Substitutions in a nanobody against a Chitinophaga DUF7878 domain-containing protein

Target, the DUF7878 domain-containing protein from Chitinophaga: MVKITFQITDTPTADTGLDALAYMEGDMQIHLHNTLFVSLPRTLLLDFAGFAQRWLDNHETSPSAYLPMNQEEAVLSIEKAGAGHYRITAANAEKGDFPPVKEEHVAEAFAKFLDELEKELRK

Starting nanobody, numbered sequentially along the chain: QVQLVESGGGLVQPGRSLRLSCAASGYTSKILREAWYRQAPGKQRELVASITTGGRTNYADSVKGRFTISRDNGKNTVYLQMNSLKPEDTAVYYCNVYLNEYWGQGTQVTVSS

In silico complex, binder last:
């Protein structure tokens, strides 16, 4: 099972001439098999949304790594690990054994993340 | 495959109006935010306007009061209404979603006498 949760922590004001939504931040948590796998503080939520949407649209053609737009190294990688299964790794992952997850569980978690973020943006 | 197609550009006289459209196809989920960027010759690409799925908008100072971004609720189409056009608005206009992920091919807007 894969579960992604987040809490919005900072939404910059729009009056700087910047795209303020590009810099909306949240603390994000990913659970694998009902166990905390990684905490990603101060994540640019719309930046991660683009990664999630790209994975949903076309994840079979290449390994997927999330490289935040404000960082030089990937913080999260999703690699195929057998038919219909993916291994998720992260630089700051919790210690433990996290076996591969099913494709549909990753897709469901990304879709739910996008749906929950959409609800926040409607407020 | 997600695709964005811009249309509605052209050559117009100063003071006139144009309406740009961005049609999105191939999406599997809701689009959270759309934006228009523009790039004039010799300049960097700059944000013009953005709109969230909830209708919150943001505009560059140079276009506030003249340009309006909007979305058609029944379609995956976003519009940029450009009024009181100036020669300084001459640029290629690009539609974008998810910041750096999805871009259209661009549509040329030229404002000249």
């Amino acid at each position: 099972m894969v579960k992604i949760t987040f809490q919005i922590t900072d939404t910059p004001t729009a009056d700087t001439g910047l795209d303020a939504l590009a810099y909306m931040e949240g603390d994000m948590q990913i659970h694998l098999h009902n166990t905390l796998f990684v905490s990603l503080p101060r994540t640019l939520l719309l930046d991660f949304a683009g990664f999630a949407q790209r994975w949903l649209d076309n994840h079979e053609t290449s390994p997927s790594a999330y490289l935040p737009m404000n960082q030089e190294e990937a913080v999260l990688s999703i690699e195929k690990a057998g038919a219909g299964h993916y291994r998720i790794t992260a630089a700051n992952a919790e210690k433990g054994d996290f076996p591969p997850v099913k494709e549909e569980h990753v897709a469901e978690a990304f879709a739910k993340f996008l749906d929950e973020l959409e609800k926040e943006l409607r407020k | 495959q997600v695709q964005l197609v811009e249309s509605g550009g052209g050559l117009v006289q100063p003071g006139r109006s144009l309406r740009l459209s961005c049609a999105a196809s191939g999406y599997t989920s809701k689009i959270l935010r759309e934006a228009w960027y523009r790039q004039a010759p010799g300049k960097q690409r700059e944000l013009v306007a953005s709109i969230t799925t909830g209708g919150r908008t943001n505009y560059a100072d140079s276009v506030k009061g003249r340009f309006t971004i909007s979305r058609d609720n029944g379609k995956n189409t976003v519009y940029l209404q450009m009024n009181s056009l100036k020669p300084e608005d001459t640029a290629v206009y690009y539609c974008n979603v998810y910041l750096n992920e999805y871009w259209g091919q661009g549509t040329q807007v030229t404002v000249s006498s």

Nothing here was measured experimentally; all structures and binding effects are computational predictions.

1. L99->G, in CDR3, ranked worse than the starting design. The leucine had rested against the target's A22, L46, D47 and M69. With glycine the complex could not be modelled reliably, so the likely cause, loss of a side chain covering this largely nonpolar patch, is only an inference.

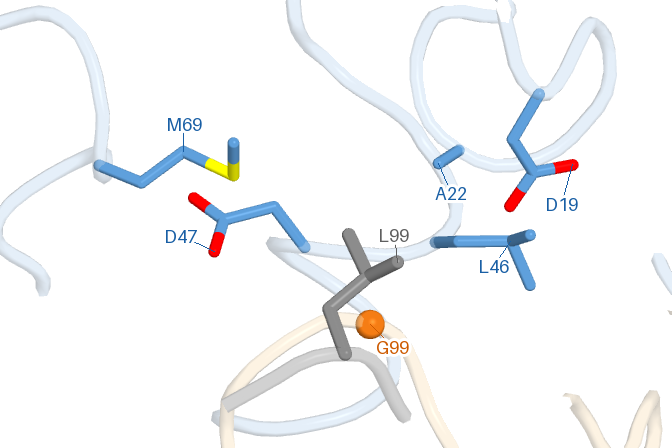
L99->G near target D19, A22, L46, D47 and M69, with the old side chain in gray, the new residue in orange and target residues in blue. Dashes in these pictures mark polar contacts in a single prediction; the text counts only contacts that most of the models share.

2. N58->F, in CDR2, left the ranking about the same, and the starting design was retained. A hydrogen bond to the backbone of target L18 gave way to ring packing against L18 and D19. Neighboring contacts shifted too: target L21, for instance, met binder R56 instead of T52. The gains and losses appear to have cancelled.

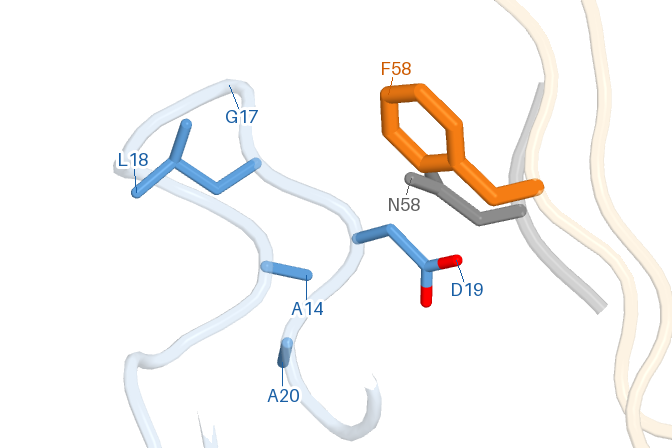
N58->F beside target G17, L18 and D19.

3. L99->E was predicted to impair binding and was dropped. It gave no dependable pose, but placing a carboxylate where leucine had met target A22, L46 and M69, next to the acidic D47, would plausibly bring both a desolvation cost and charge repulsion.

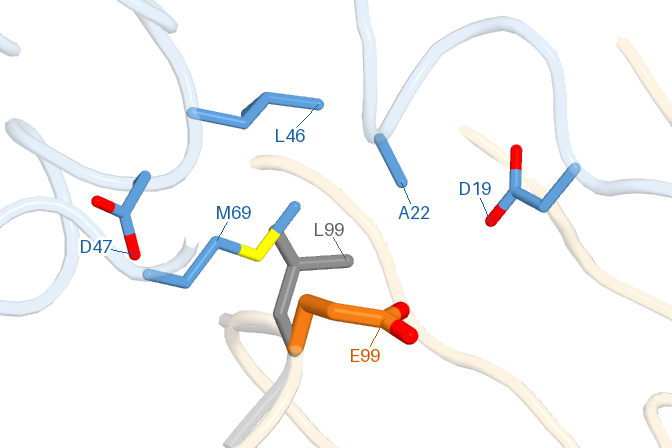
L99->E with target A22, L46, D47 and M69.

4. R33->Q, in CDR1, came out level with the starting design and was not adopted. Arginine had formed a salt bridge with target D19, whereas glutamine only grazed D19, L21 and L46. Either this bridge contributed little, or a new hydrogen bond from binder Y98 to target Q53 made up for it.

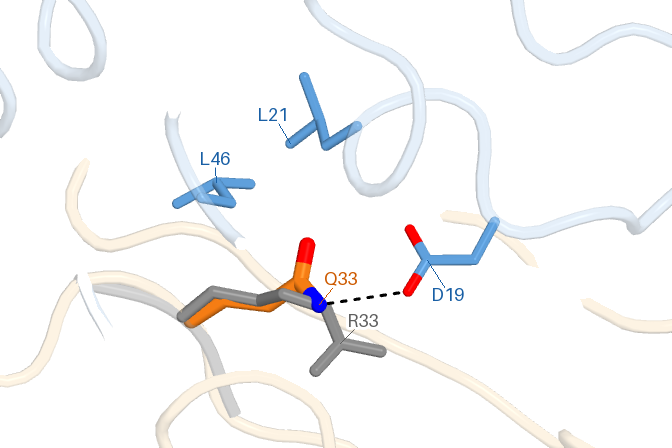
R33->Q with target D19, L21 and L46.

5. S50->T, in CDR2, made no appreciable difference to the prediction, so serine stayed. Threonine's extra methyl group turned a marginal contact with target D19 into packing, and binder L47 and N58 settled against target L18. Additional contact alone was not enough to lift the ranking.

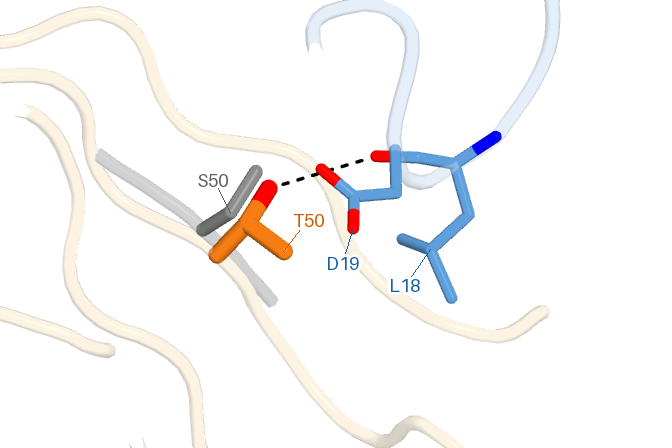
S50->T next to target L18 and D19.

6. T53->R, also in CDR2, produced a poorer predicted binder and was discarded. Threonine had lain against target E118 and hydrogen-bonded to R122. Arginine might seem a natural partner for that glutamate, but no trustworthy pose emerged. Its length, or its charge so near target R122, may have been the obstacle.

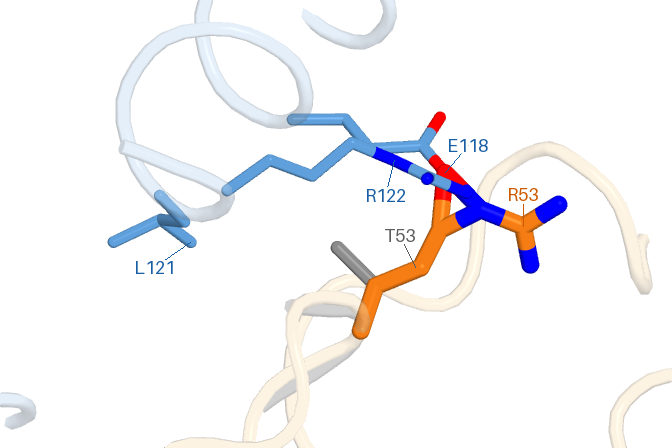
T53->R near target E118, L121 and R122.

7. R33->Y ranked better and became the best design so far. Tyrosine replaced the salt bridge to target D19 with a hydrogen bond and packed against D19 and L46. Binder N58 also gained a hydrogen bond to target D19, and binder R56 reached target L21, while binder L32 lost touch with target L46. Since glutamine had merely matched arginine, the benefit probably came from a rigid ring that supplied both nonpolar surface and a polar tip.

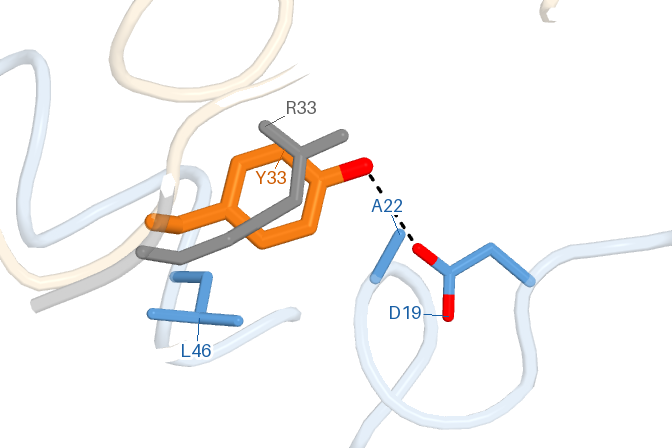
R33->Y with target D19, A22 and L46.

8. K30->S, in CDR1, ranked about even with the Y33 design and was not carried forward. Lysine's salt bridges to target D115 and E118 disappeared, leaving serine just brushing E118, and the bridge between binder E101 and target R54 was lost as well. These charge pairs seemed to add little, perhaps because water competes well for such groups.

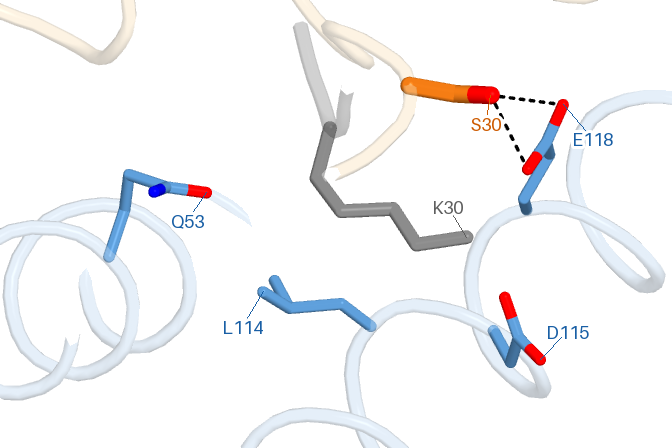
K30->S near target Q53, L114, D115 and E118.

9. With L99->V, predicted binding was essentially unchanged, and leucine remained. Valine held on to target A22 and M69 but no longer reached L46 or D47. Set beside the glycine and glutamate results, this suggested that nonpolar character mattered more here than leucine's full length.

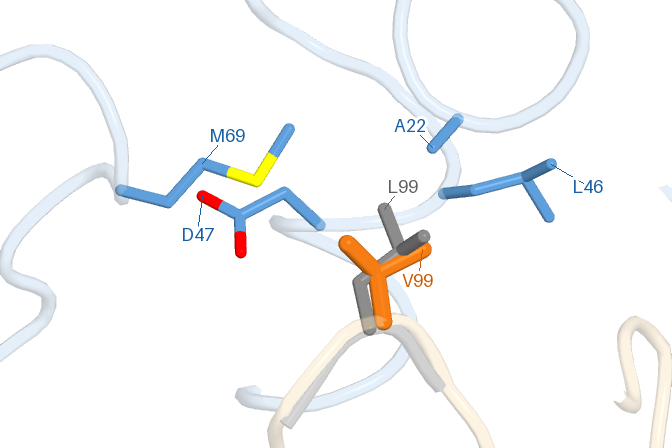
L99->V among target A22, L46, D47 and M69.

10. Y33->M came out far behind in the prediction, so tyrosine was kept. No reliable pose was available to show what methionine did. Though hydrophobic, it is flexible and lacks both the hydroxyl suited to target D19 and the flat ring that had lain against D19 and L46, which may explain the large drop.

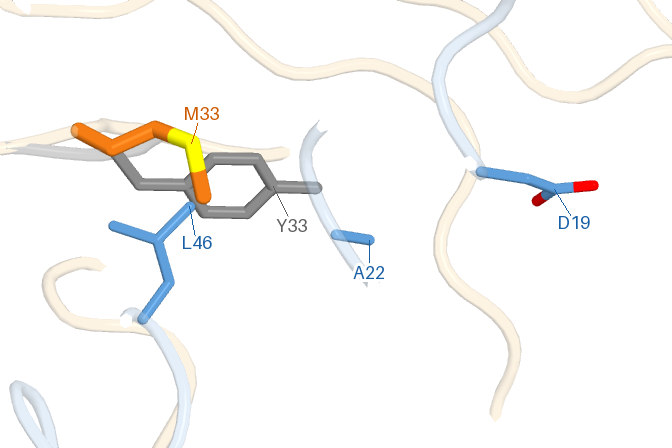
Y33->M with target D19, A22 and L46.

11. Y98->N, in CDR3, ranked worse than the best design so far and was set aside. Tyrosine had covered A49, G50 and Q53 on a target helix; asparagine made only a glancing contact with target L46, and binder L99 lost target M69. Small residues such as alanine and glycine leave a shallow surface on a helix, which a broad ring probably fills better than a short amide.

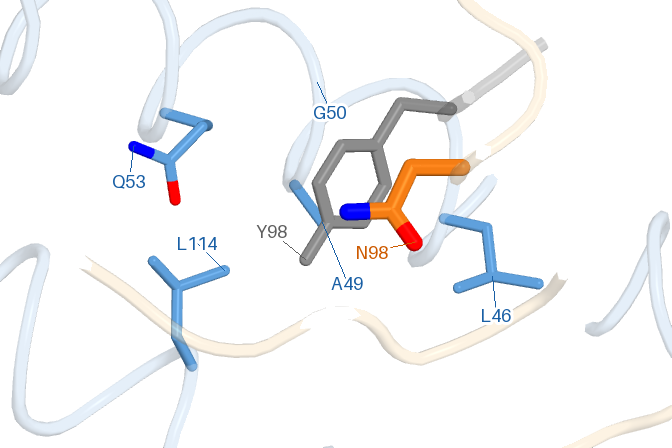
Y98->N beside target L46, A49, G50 and Q53.

12. N100->T, further along CDR3, was a poorer predicted binder and was not kept. Asparagine had only skimmed target M69, and threonine made no consistent contact with the target. So small a change in contacts does not explain the result.

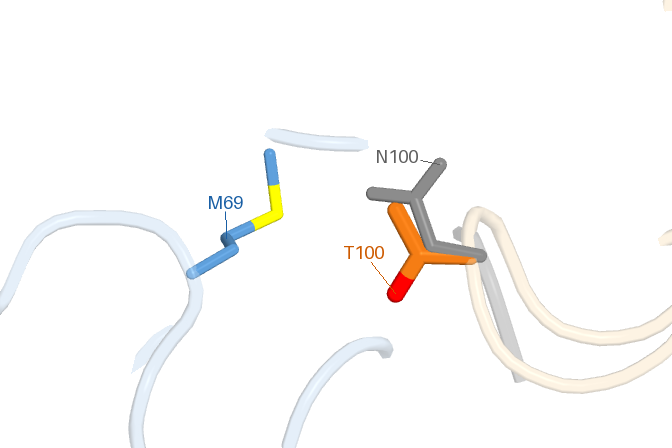
N100->T near target M69.

13. S29->Y, in CDR1, was predicted to improve binding and joined Y33 in the best design so far. In the preceding design, serine had no stable target partner. Tyrosine packed against target A111, L114 and D115 and hydrogen-bonded to both the side chain and backbone of D115, while its own backbone bonded to target Q53. Next door, binder T28 traded its hydrogen bond to target Q53 for one to the backbone of L56, and packed against target L56 and D57. The ring seems to have claimed unused helical surface and helped reseat the loop.

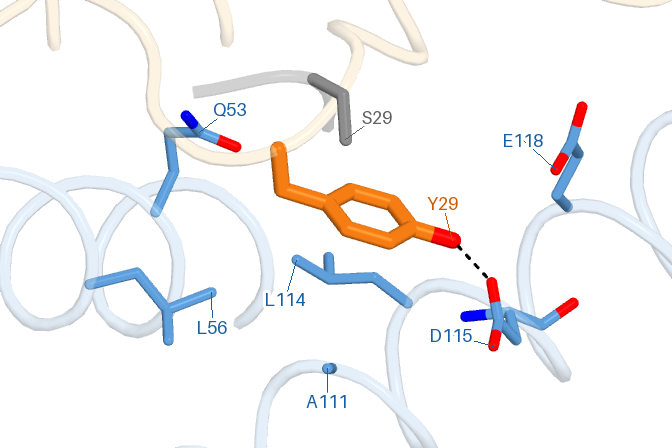
S29->Y, with the old binder laid onto the new pose, near target Q53, L56, A111, L114 and D115.

14. N100->Q came out ahead in the prediction and was carried forward with Y29 and Y33. Where asparagine had scarcely reached target M69, glutamine packed against it and hydrogen-bonded to target D47 and the backbone of L67, although binder Y98 lost a contact with target L46. An extra methylene apparently brought the amide to partners beyond the reach of asparagine or threonine.

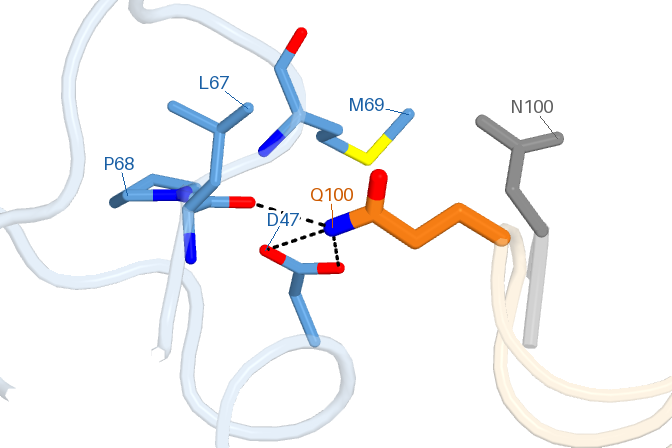
N100->Q with target D47, L67, P68 and M69.

15. N58->F, now made on the design carrying Y29, Y33 and Q100, ranked about the same and was not retained. Asparagine's hydrogen bonds to target D19 and the L18 backbone were exchanged for packing against G17, L18 and D19, and binder Y98 and L99 picked up contact with target L46. As before, the new packing seemed worth about as much as the polar bonds it displaced.

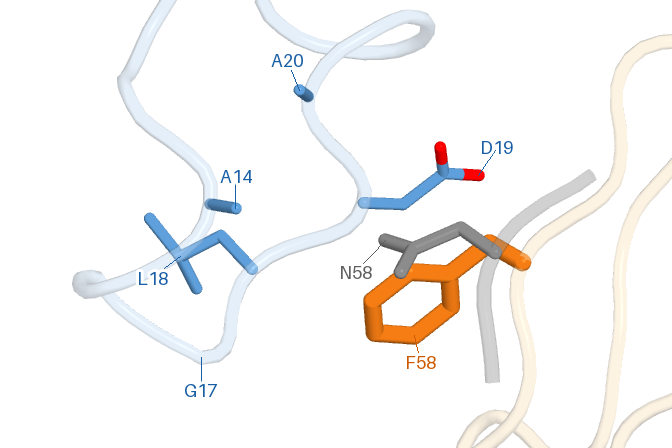
N58->F alongside target A14, G17, L18, D19 and A20.

16. N58->F and L99->V together gave a better predicted binder, and both were kept. Phenylalanine gave up the hydrogen bonds to target L18 and D19 and lay against L18, D19 and L21. Valine retained only M69 from leucine's contacts with target A22, D47 and M69. Binder T53 gained packing against target R122, while binder R56 left target L21. Each substitution had been neutral alone, though valine was tested on an earlier design, so neither can take sole credit. The smaller valine may have let the ring settle differently, but the contacts do not establish this.

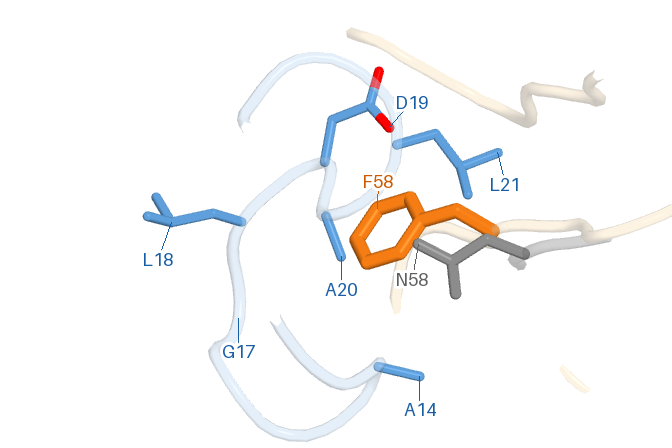
N58->F with target G17, L18, D19 and L21.

The best design overall carried S29->Y, R33->Y, N58->F, L99->V and N100->Q, and it ranked far better than the start, with a confidently predicted interface.

Final nanobody: QVQLVESGGGLVQPGRSLRLSCAASGYTYKILYEAWYRQAPGKQRELVASITTGGRTFYADSVKGRFTISRDNGKNTVYLQMNSLKPEDTAVYYCNVYVQEYWGQGTQVTVSS

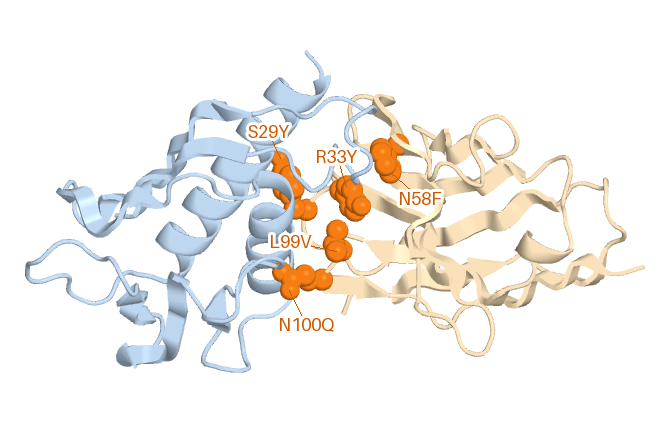
The whole final complex, with the target in pale blue, the binder in pale orange and the side chains that differ from the start as orange spheres.

Against this target, the predictions favor aromatic side chains that cover surface, especially when they also form hydrogen bonds. Binder Y29 suits the helix around target L114 and D115, binder Y33 links target D19 to the nonpolar L21, A22 and L46, and binder Y98 covers target A49, G50 and Q53. In CDR3 they also favor glutamine at 100, long enough to reach target D47 and the L67 backbone, and an aliphatic residue at 99 against target M69, with valine preferred when paired with phenylalanine at 58. Binder T53 is worth retaining beside target E118 and R122. Binder T28, L32, E101 and Y102 also support the modelled interface, although no substitutions tested them.

The predictions disfavor glycine or glutamate at binder position 99, arginine at 53, methionine at 33, asparagine at 98 and threonine at 100. They showed little dependence on the salt bridges from binder positions 30 and 33, favoring close packing combined with well-placed hydrogen bonds instead.